Biochemist: How does the starting minibinder sit on its target, bacteriophage lambda head decoration protein D?

Target: MASALYPLFKQSLLSQSPSVDLDTDTIKVALVNTSTDYTYSSAHQYKSSVTSYSGTTDQTLGTVSITNGVFDAADSTFTAVAISGSKTVQALVVYKDTGSAATSPLIAYIDGFTAVTPNGGNITVTWDNGASKIFAL

Starting design: MTEIEELKEKFEEALEELEERLENITFKDDGDGEVTEAWNFLYNLAALSKQFAEKLAEKKAEEEAA

This is the structural model for those sequences.
């Protein structure tokens, strides 16, 4: 599986419904084990289809800044992630949090990083803060 | 083709490019329990989607004023 935008999220951007505004809405990231907990499907639309890594709390992303091509999001820190046999974190799921998993639209599925084995300490997701491309519509 | 249809077509093309780059994203070595995304994915997605929403609203307002 390769990293992708969820197809129903792309459709929602064209239709403007459900509403997702990455710089004003509450955007969260979930840690995911893809061996036993979650399998990506192009039919998934809401967080209720996704099982977050056991014992973790999904973390809120910071506000996006577009000035001078700077992305101003804080790193996401998942605290005290327990050892669970040989289970690893293999993917990230980005979504808008509405307060209910059943209405929280999925945005992106990200994999391809080296699987992280929890050790009881923190796991940090660092978002690249710079411009690699500017789209002009 | 209308200006709105042209805007949607450009947006669809940009989304395809963004997704292709996401599929080929590179990661920096993270070492000790870190994951570092090396491509500015969230910025590009936020910028693109915001531009589309703003331009769509502008085109719709122009059509109503004409």
């Amino acid at each position: 599986m390769a990293s992708a935008l969820y197809p129903l999220f792309k459709q929602s951007l064209l239709s403007q419904s459900p509403s997702v505004d990455l710089d004003t809405d509450t955007i969260k990231v979930a840690l995911v084990n893809t061996s036993t907990d979650y399998t990506y499907s192009s039919a998934h639309q809401y967080k209720s289809s996704v099982t977050s890594y056991s014992g973790t709390t999904d973390q809120t992303l910071g506000t996006v800044s577009i000035t001078n091509g700077v992305f101003d999001a804080a790193d996401s820190t998942f605290t005290a992630v327990a050892i669970s046999g040989s289970k690893t974190v293999q993917a990230l799921v980005v979504y808008k949090d509405t307060g209910s998993a059943a209405t929280s639209p999925l945005i992106a599925y990200i994999d391809g990083f080296t699987a992280v084995t929890p050790n009881g300490g923190n796991i940090t997701v660092t978002w690249d803060n710079g411009a690699s491309k500017i789209f002009a519509l | 083709m209308t200006e709105i249809e042209e805007l949607k077509e450009k947006f669809e093309e940009a989304l395809e490019e963004l997704e292709e780059r996401l599929e080929n994203i590179t990661f920096k070595d993270d070492g000790d329990g870190e994951v570092t995304e090396a491509w500015n994915f969230l910025y590009n997605l936020a910028a693109l989607s915001k531009q589309f929403a703003e331009k769509l609203a502008e085109k719709k307002a122009e059509e109503e004023a004409a």

Structural biologist: Its two helices cover a hydrophobic surface including target L5, L13, L14, F135 and L137. Its second strand pairs with the target backbone at T124, T126 and D128. All structures and binding effects here are predictions, not measurements, and may be mistaken.

Biochemist: What happens with K8->R + F41->H?

Structural biologist: K8, in the first helix, grazes target L14, and F41, in the second, rests on target L5. Predicted binding is far weaker, with no reliable placement of the binder. Histidine may be too polar for that surface, though neither change is isolated.

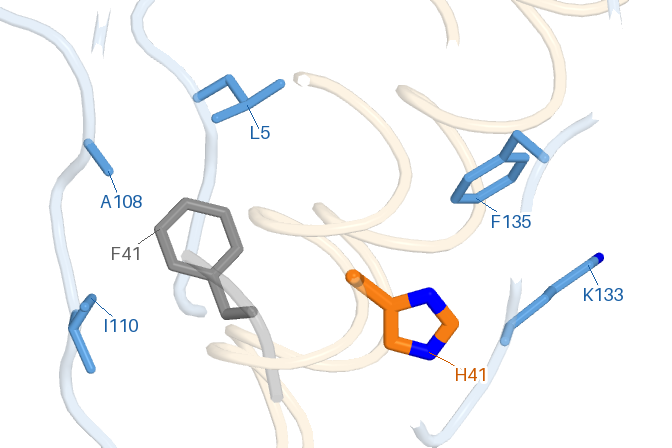
F41->H overlaid on the earlier pose near target L5 and I110, with the old side chain gray, the new one orange and target residues blue. Here and below, any dashes link polar atoms that lie close in one sampled model; the text goes by what most predictions agree on, which may be fewer bonds.

Biochemist: And K8->Y + F27->K?

Structural biologist: K8 skims target L14, while F27, on the first strand, lies against target I110 through F113. Predicted affinity falls sharply, and the pose is uncertain. Putting a charge where a ring covers hydrophobic residues is a plausible cause.

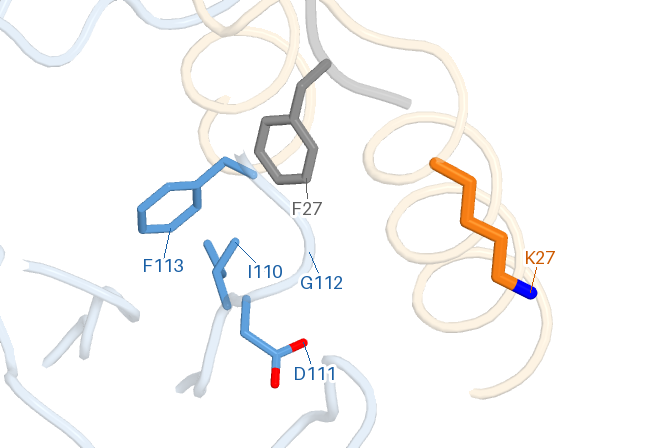
F27->K overlaid on the earlier pose, beside target I110 and F113.

Biochemist: What about F11->W + E37->H?

Structural biologist: F11, in the first helix, nestles among target L13, L14 and L137, and E37 pairs with the backbone of target T126 and D128. This candidate is far less likely to bind, by the model. No dependable pose emerges, so crowding by the larger tryptophan is only a guess.

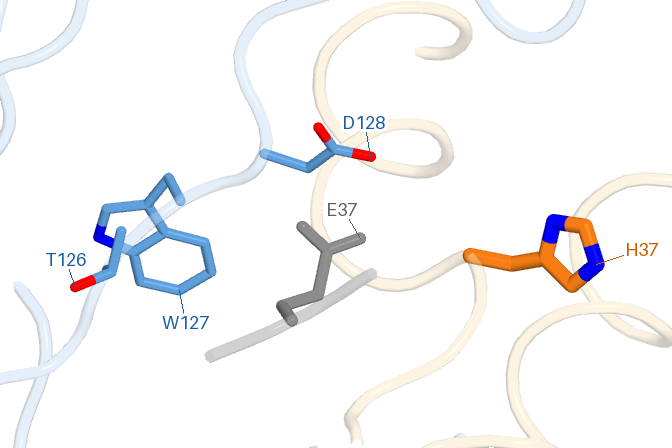
E37->H overlaid on the earlier pose, beside target T126, W127 and D128.

Biochemist: And E37->V alone?

Structural biologist: It replaces that same strand-pairing glutamate. Predicted binding is about the same, so the start remains the running best. Valine keeps the backbone hydrogen bonds and touches target W127, suggesting that the pairing does not need the acidic side chain.

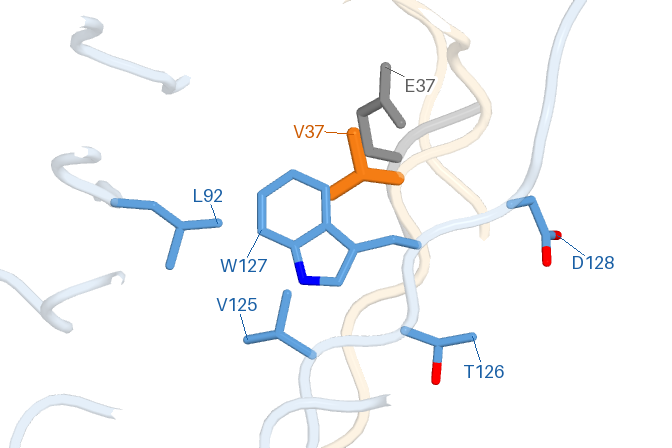
E37->V with target T126, W127 and D128.

Biochemist: How does E17->F + D30->P + Y43->Q + K55->E fare?

Structural biologist: E17 forms a salt bridge with target K133, and D30 has no lasting contact. In the second helix, Y43 meets target I66, G69 and F71, and K55 hydrogen-bonds to target L137. The candidate is far inferior by the score, with no trustworthy pose. Lost aromatic packing, altered charges or proline in the first strand could each contribute.

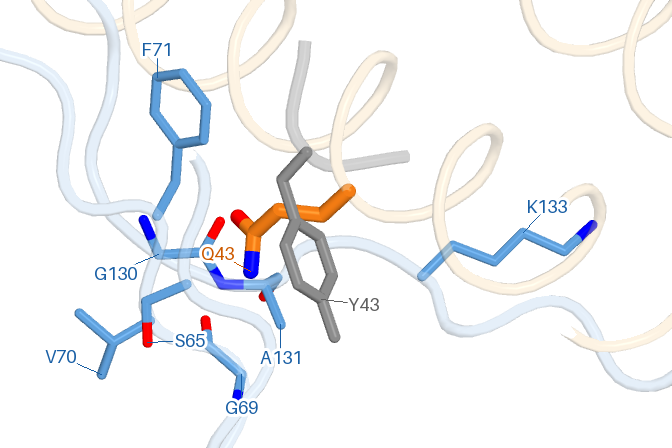
Y43->Q overlaid on the earlier pose, near target G69 and F71.

Biochemist: What about E12->L + V35->Y + E37->I + W39->V?

Structural biologist: E12 touches target L14. Along the second strand, V35 pairs with target T124 and T126, E37 pairs with target T126 and D128, and W39 only brushes target D128. Predicted affinity rises, making this the running best.

The strand pairing shifts by two residues. Y35 now pairs with target N122 and T124 and covers target V116. I37 takes over the old backbone partners of V35 and contacts target L92 and F113, while V39 takes those of E37 and reaches target I110 and W127. L12 stays on target L14. Isoleucine and valine favor strands and probably suit this hydrophobic edge, but no single change can take the credit.

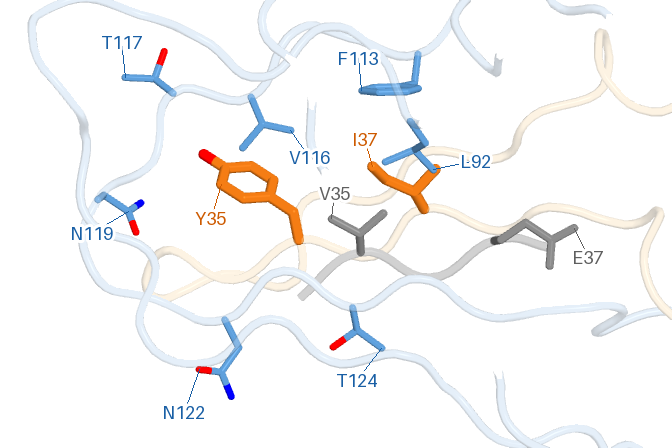
V35->Y + E37->I, with the old binder overlaid on the new pose, near target L92, F113 and V116.

Biochemist: From there, what does R21->Q + L42->E do?

Structural biologist: R21, in the first helix, leans on target F135, and L42, in the second, on target L61. Predicted binding is weaker. Q21 hardly reaches target K133, and E42 sits against target L61 and V64, where a carboxylate probably pays for shedding water.

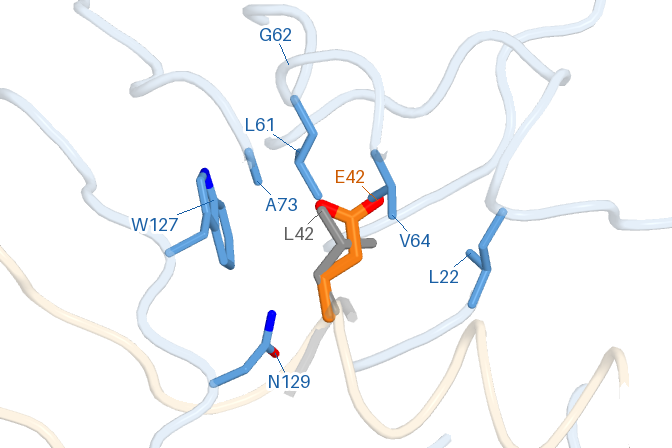
L42->E among target L61, V64 and W127.

Biochemist: And L22->M + E23->D?

Structural biologist: L22 ends the first helix against target S3, A4 and L5, and E23, in the following loop, grazes target A2 and S3. The pair is expected to enhance affinity and joins the running best. M22 keeps those neighbors, while D23 hydrogen-bonds to the backbone and side chain of target S3. Those bonds may outweigh its closeness to the acidic target D111, though methionine's flexibility could also help.

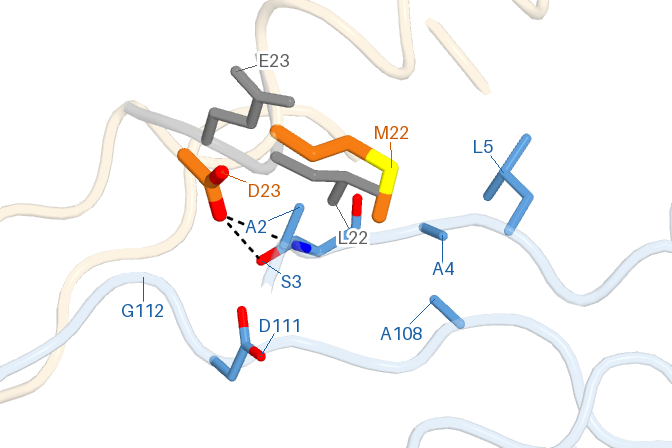
L22->M + E23->D near target S3, A4, L5 and D111.

Biochemist: What about V39->W?

Structural biologist: V39 sits against target I110 and W127. Predicted affinity falls steeply. Tryptophan keeps the strand pairing and also reaches target V94 and A108, but binder I25 loses target G112 and F113. The starting design's W39 lay at the fringe of the interface; with the pairing shifted, its bulk probably displaces the neighboring loop.

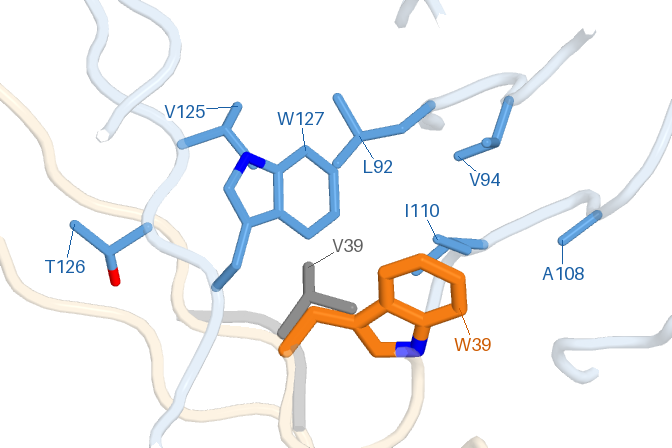
V39->W among target V94, A108, I110 and W127.

Biochemist: And E19->W?

Structural biologist: E19, in the first helix, forms a salt bridge with target K10 and a hydrogen bond to the backbone of target L5. Predicted binding is much weaker. Tryptophan lies over target S3 through L5 and bonds to the S3 backbone, which apparently cannot replace the carboxylate's interactions.

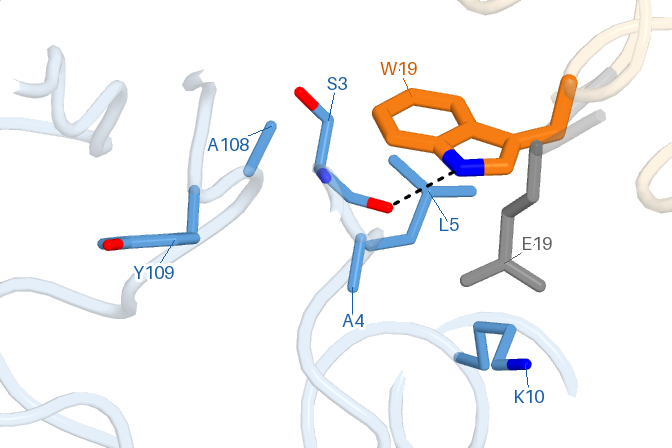
E19->W beside target S3, L5 and K10.

Biochemist: How about E17->K + R21->V + F27->D + I37->M?

Structural biologist: E17 touches target F135, and R21 target K133. F27 covers target F113, T114 and V116, and I37 meets target L92 and F113. By the model, this candidate is much less likely to bind, and its placement is unresolved. Losing both a ring and a branched side chain around target F113 may contribute.

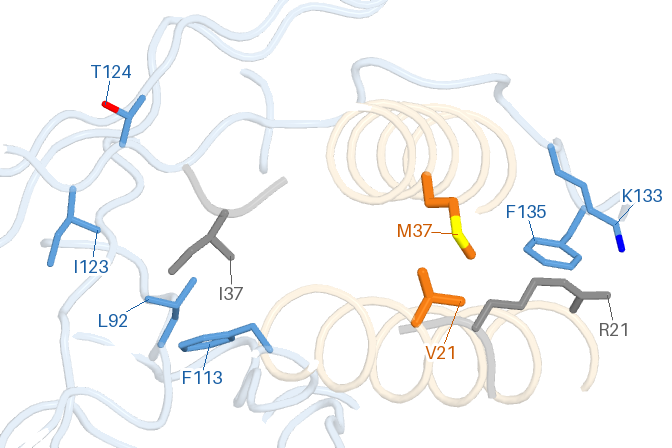
I37->M + R21->V overlaid on the earlier pose, near target L92, F113 and K133.

Biochemist: What comes of E17->Q + E19->Y + Y43->R + N44->L?

Structural biologist: E17 and N44 touch target F135, E19 pairs with target K10, and Y43's neighbors include target I66, F71 and I134. The candidate is inferior by the score. Q17 and L44 stay on target F135, and Y19 trades the salt bridge for a hydrogen bond. R43 gains a salt bridge with target D72 but leaves target I66 and I134, and binder D23 loses its bonds to target S3. The gains apparently fail to cover the losses.

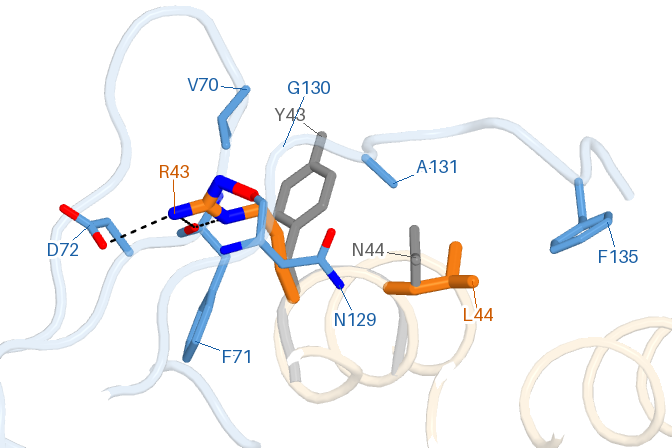
Y43->R + N44->L near target F71, D72 and F135.

Biochemist: And L56->A?

Structural biologist: L56, far along the second helix, touches target Q16. The change is expected to reduce affinity. Alanine makes no lasting contact, probably because it is too short, so even this peripheral packing seems useful.

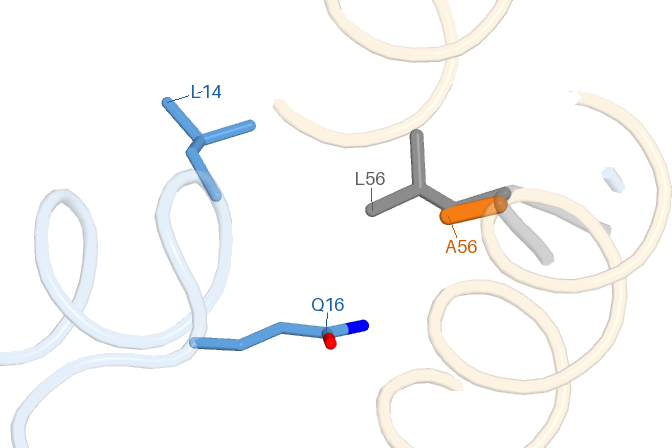
L56->A near target L14 and Q16.

Biochemist: What about E19->G + M22->W + Y43->V + Q51->M?

Structural biologist: E19 holds target K10, M22 covers target S3 through L5, Y43 spans the patch around target I66 and F71, and Q51 bonds to the backbone of target F135. Predicted affinity falls a long way. G19 loses contact, W22 keeps only target L5, V43 keeps only target F71, and M51 touches target F135 and L137 without the hydrogen bond. These losses probably add up, and glycine may also loosen the helix.

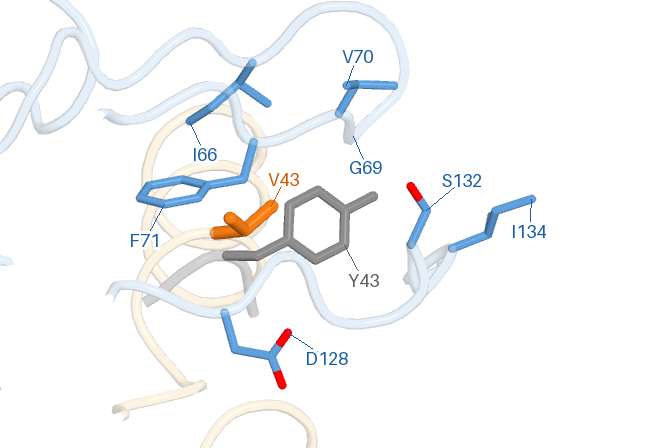
Y43->V near target I66, F71 and I134.

Biochemist: And E34->N?

Structural biologist: E34, early in the second strand, rests against target N122. Predicted binding is stronger, and this becomes the running best. N34 hydrogen-bonds to that residue's backbone, which may secure this end of the strand. Elsewhere, binder L7 regains target L137 and binder K50 reaches target I66.

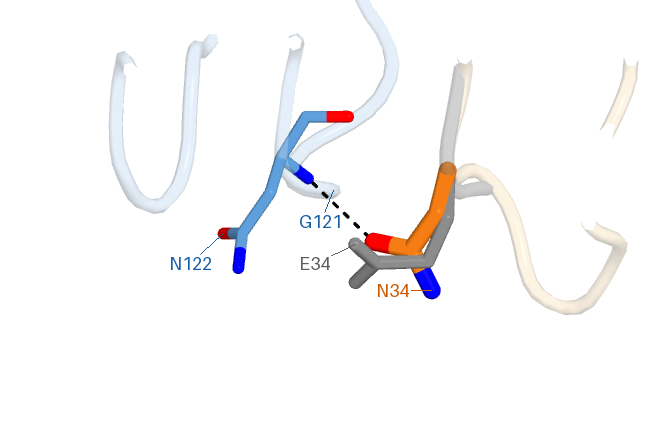
E34->N beside target G121 and N122.

Biochemist: How does A14->K + Y35->F + I37->T + L45->F compare?

Structural biologist: A14 faces target F135, Y35 covers target V116, I37 meets target L92 and F113, and L45 sits among target L5, F9 and L22. The candidate is far inferior by the score. The strand pairing survives and F35 keeps its contacts, but T37 exchanges isoleucine's packing partners for target V125. K14 makes only glancing contact, and F45 swaps target L5 for L13. Lost strand packing and added bulk in the helices are both plausible causes.

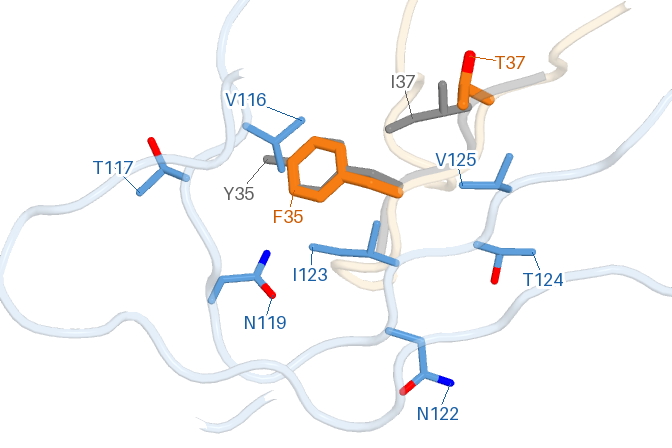
Y35->F + I37->T near target V116, T124 and V125.

Biochemist: And K10->R + N34->T?

Structural biologist: Binder K10 lies against target L137, and N34 bonds to the backbone of target N122. Predicted affinity falls. R10 only skims its partner, and T34 keeps contact but lacks the hydrogen bond. That fits a role for asparagine's amide, although the arginine may share responsibility.

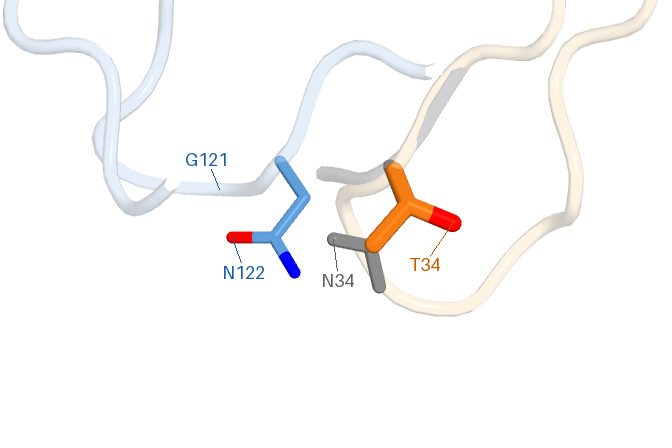
N34->T beside target G121 and N122.

Biochemist: Which design comes out best overall?

Structural biologist: The one carrying E12->L + L22->M + E23->D + E34->N + V35->Y + E37->I + W39->V. Its predicted binding is far stronger than the start's, and its interface is modelled with confidence.

Final design: MTEIEELKEKFLEALEELEERMDNITFKDDGDGNYTIAVNFLYNLAALSKQFAEKLAEKKAEEEAA

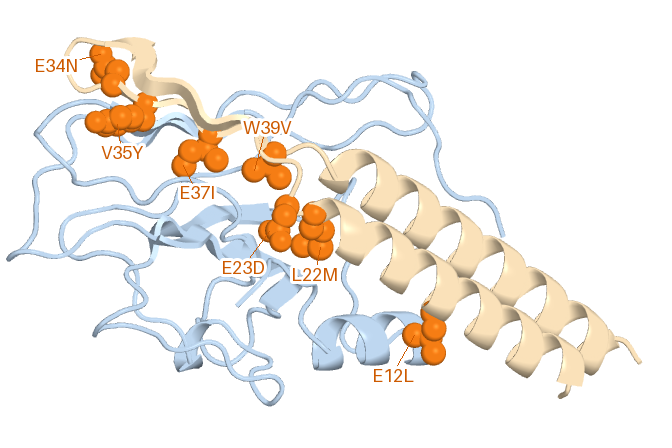
The whole final complex, with the target pale blue, the binder pale orange and side chains that differ from the start as orange spheres.

Biochemist: So what does this target want from a binder?

Structural biologist: The predictions favor a strand paired along target N122 to T126, with binder Y35 over target V116 and compact, branched I37 and V39 against target L92, F113, I110 and W127. They also favor hydrophobic cover from binder F11, F27, F41, L42, Y43 and L45, although that evidence comes from combined changes, and enough reach at binder position 56 to meet target Q16.

The favored polar residues have specific partners: binder E19 with target K10, binder D23 with target S3, and binder N34 with the backbone of target N122. The predictions argue against tryptophan at binder position 19, or at 39 once the strand is paired this way, and suggest keeping charged or polar replacements away from the hydrophobic contacts.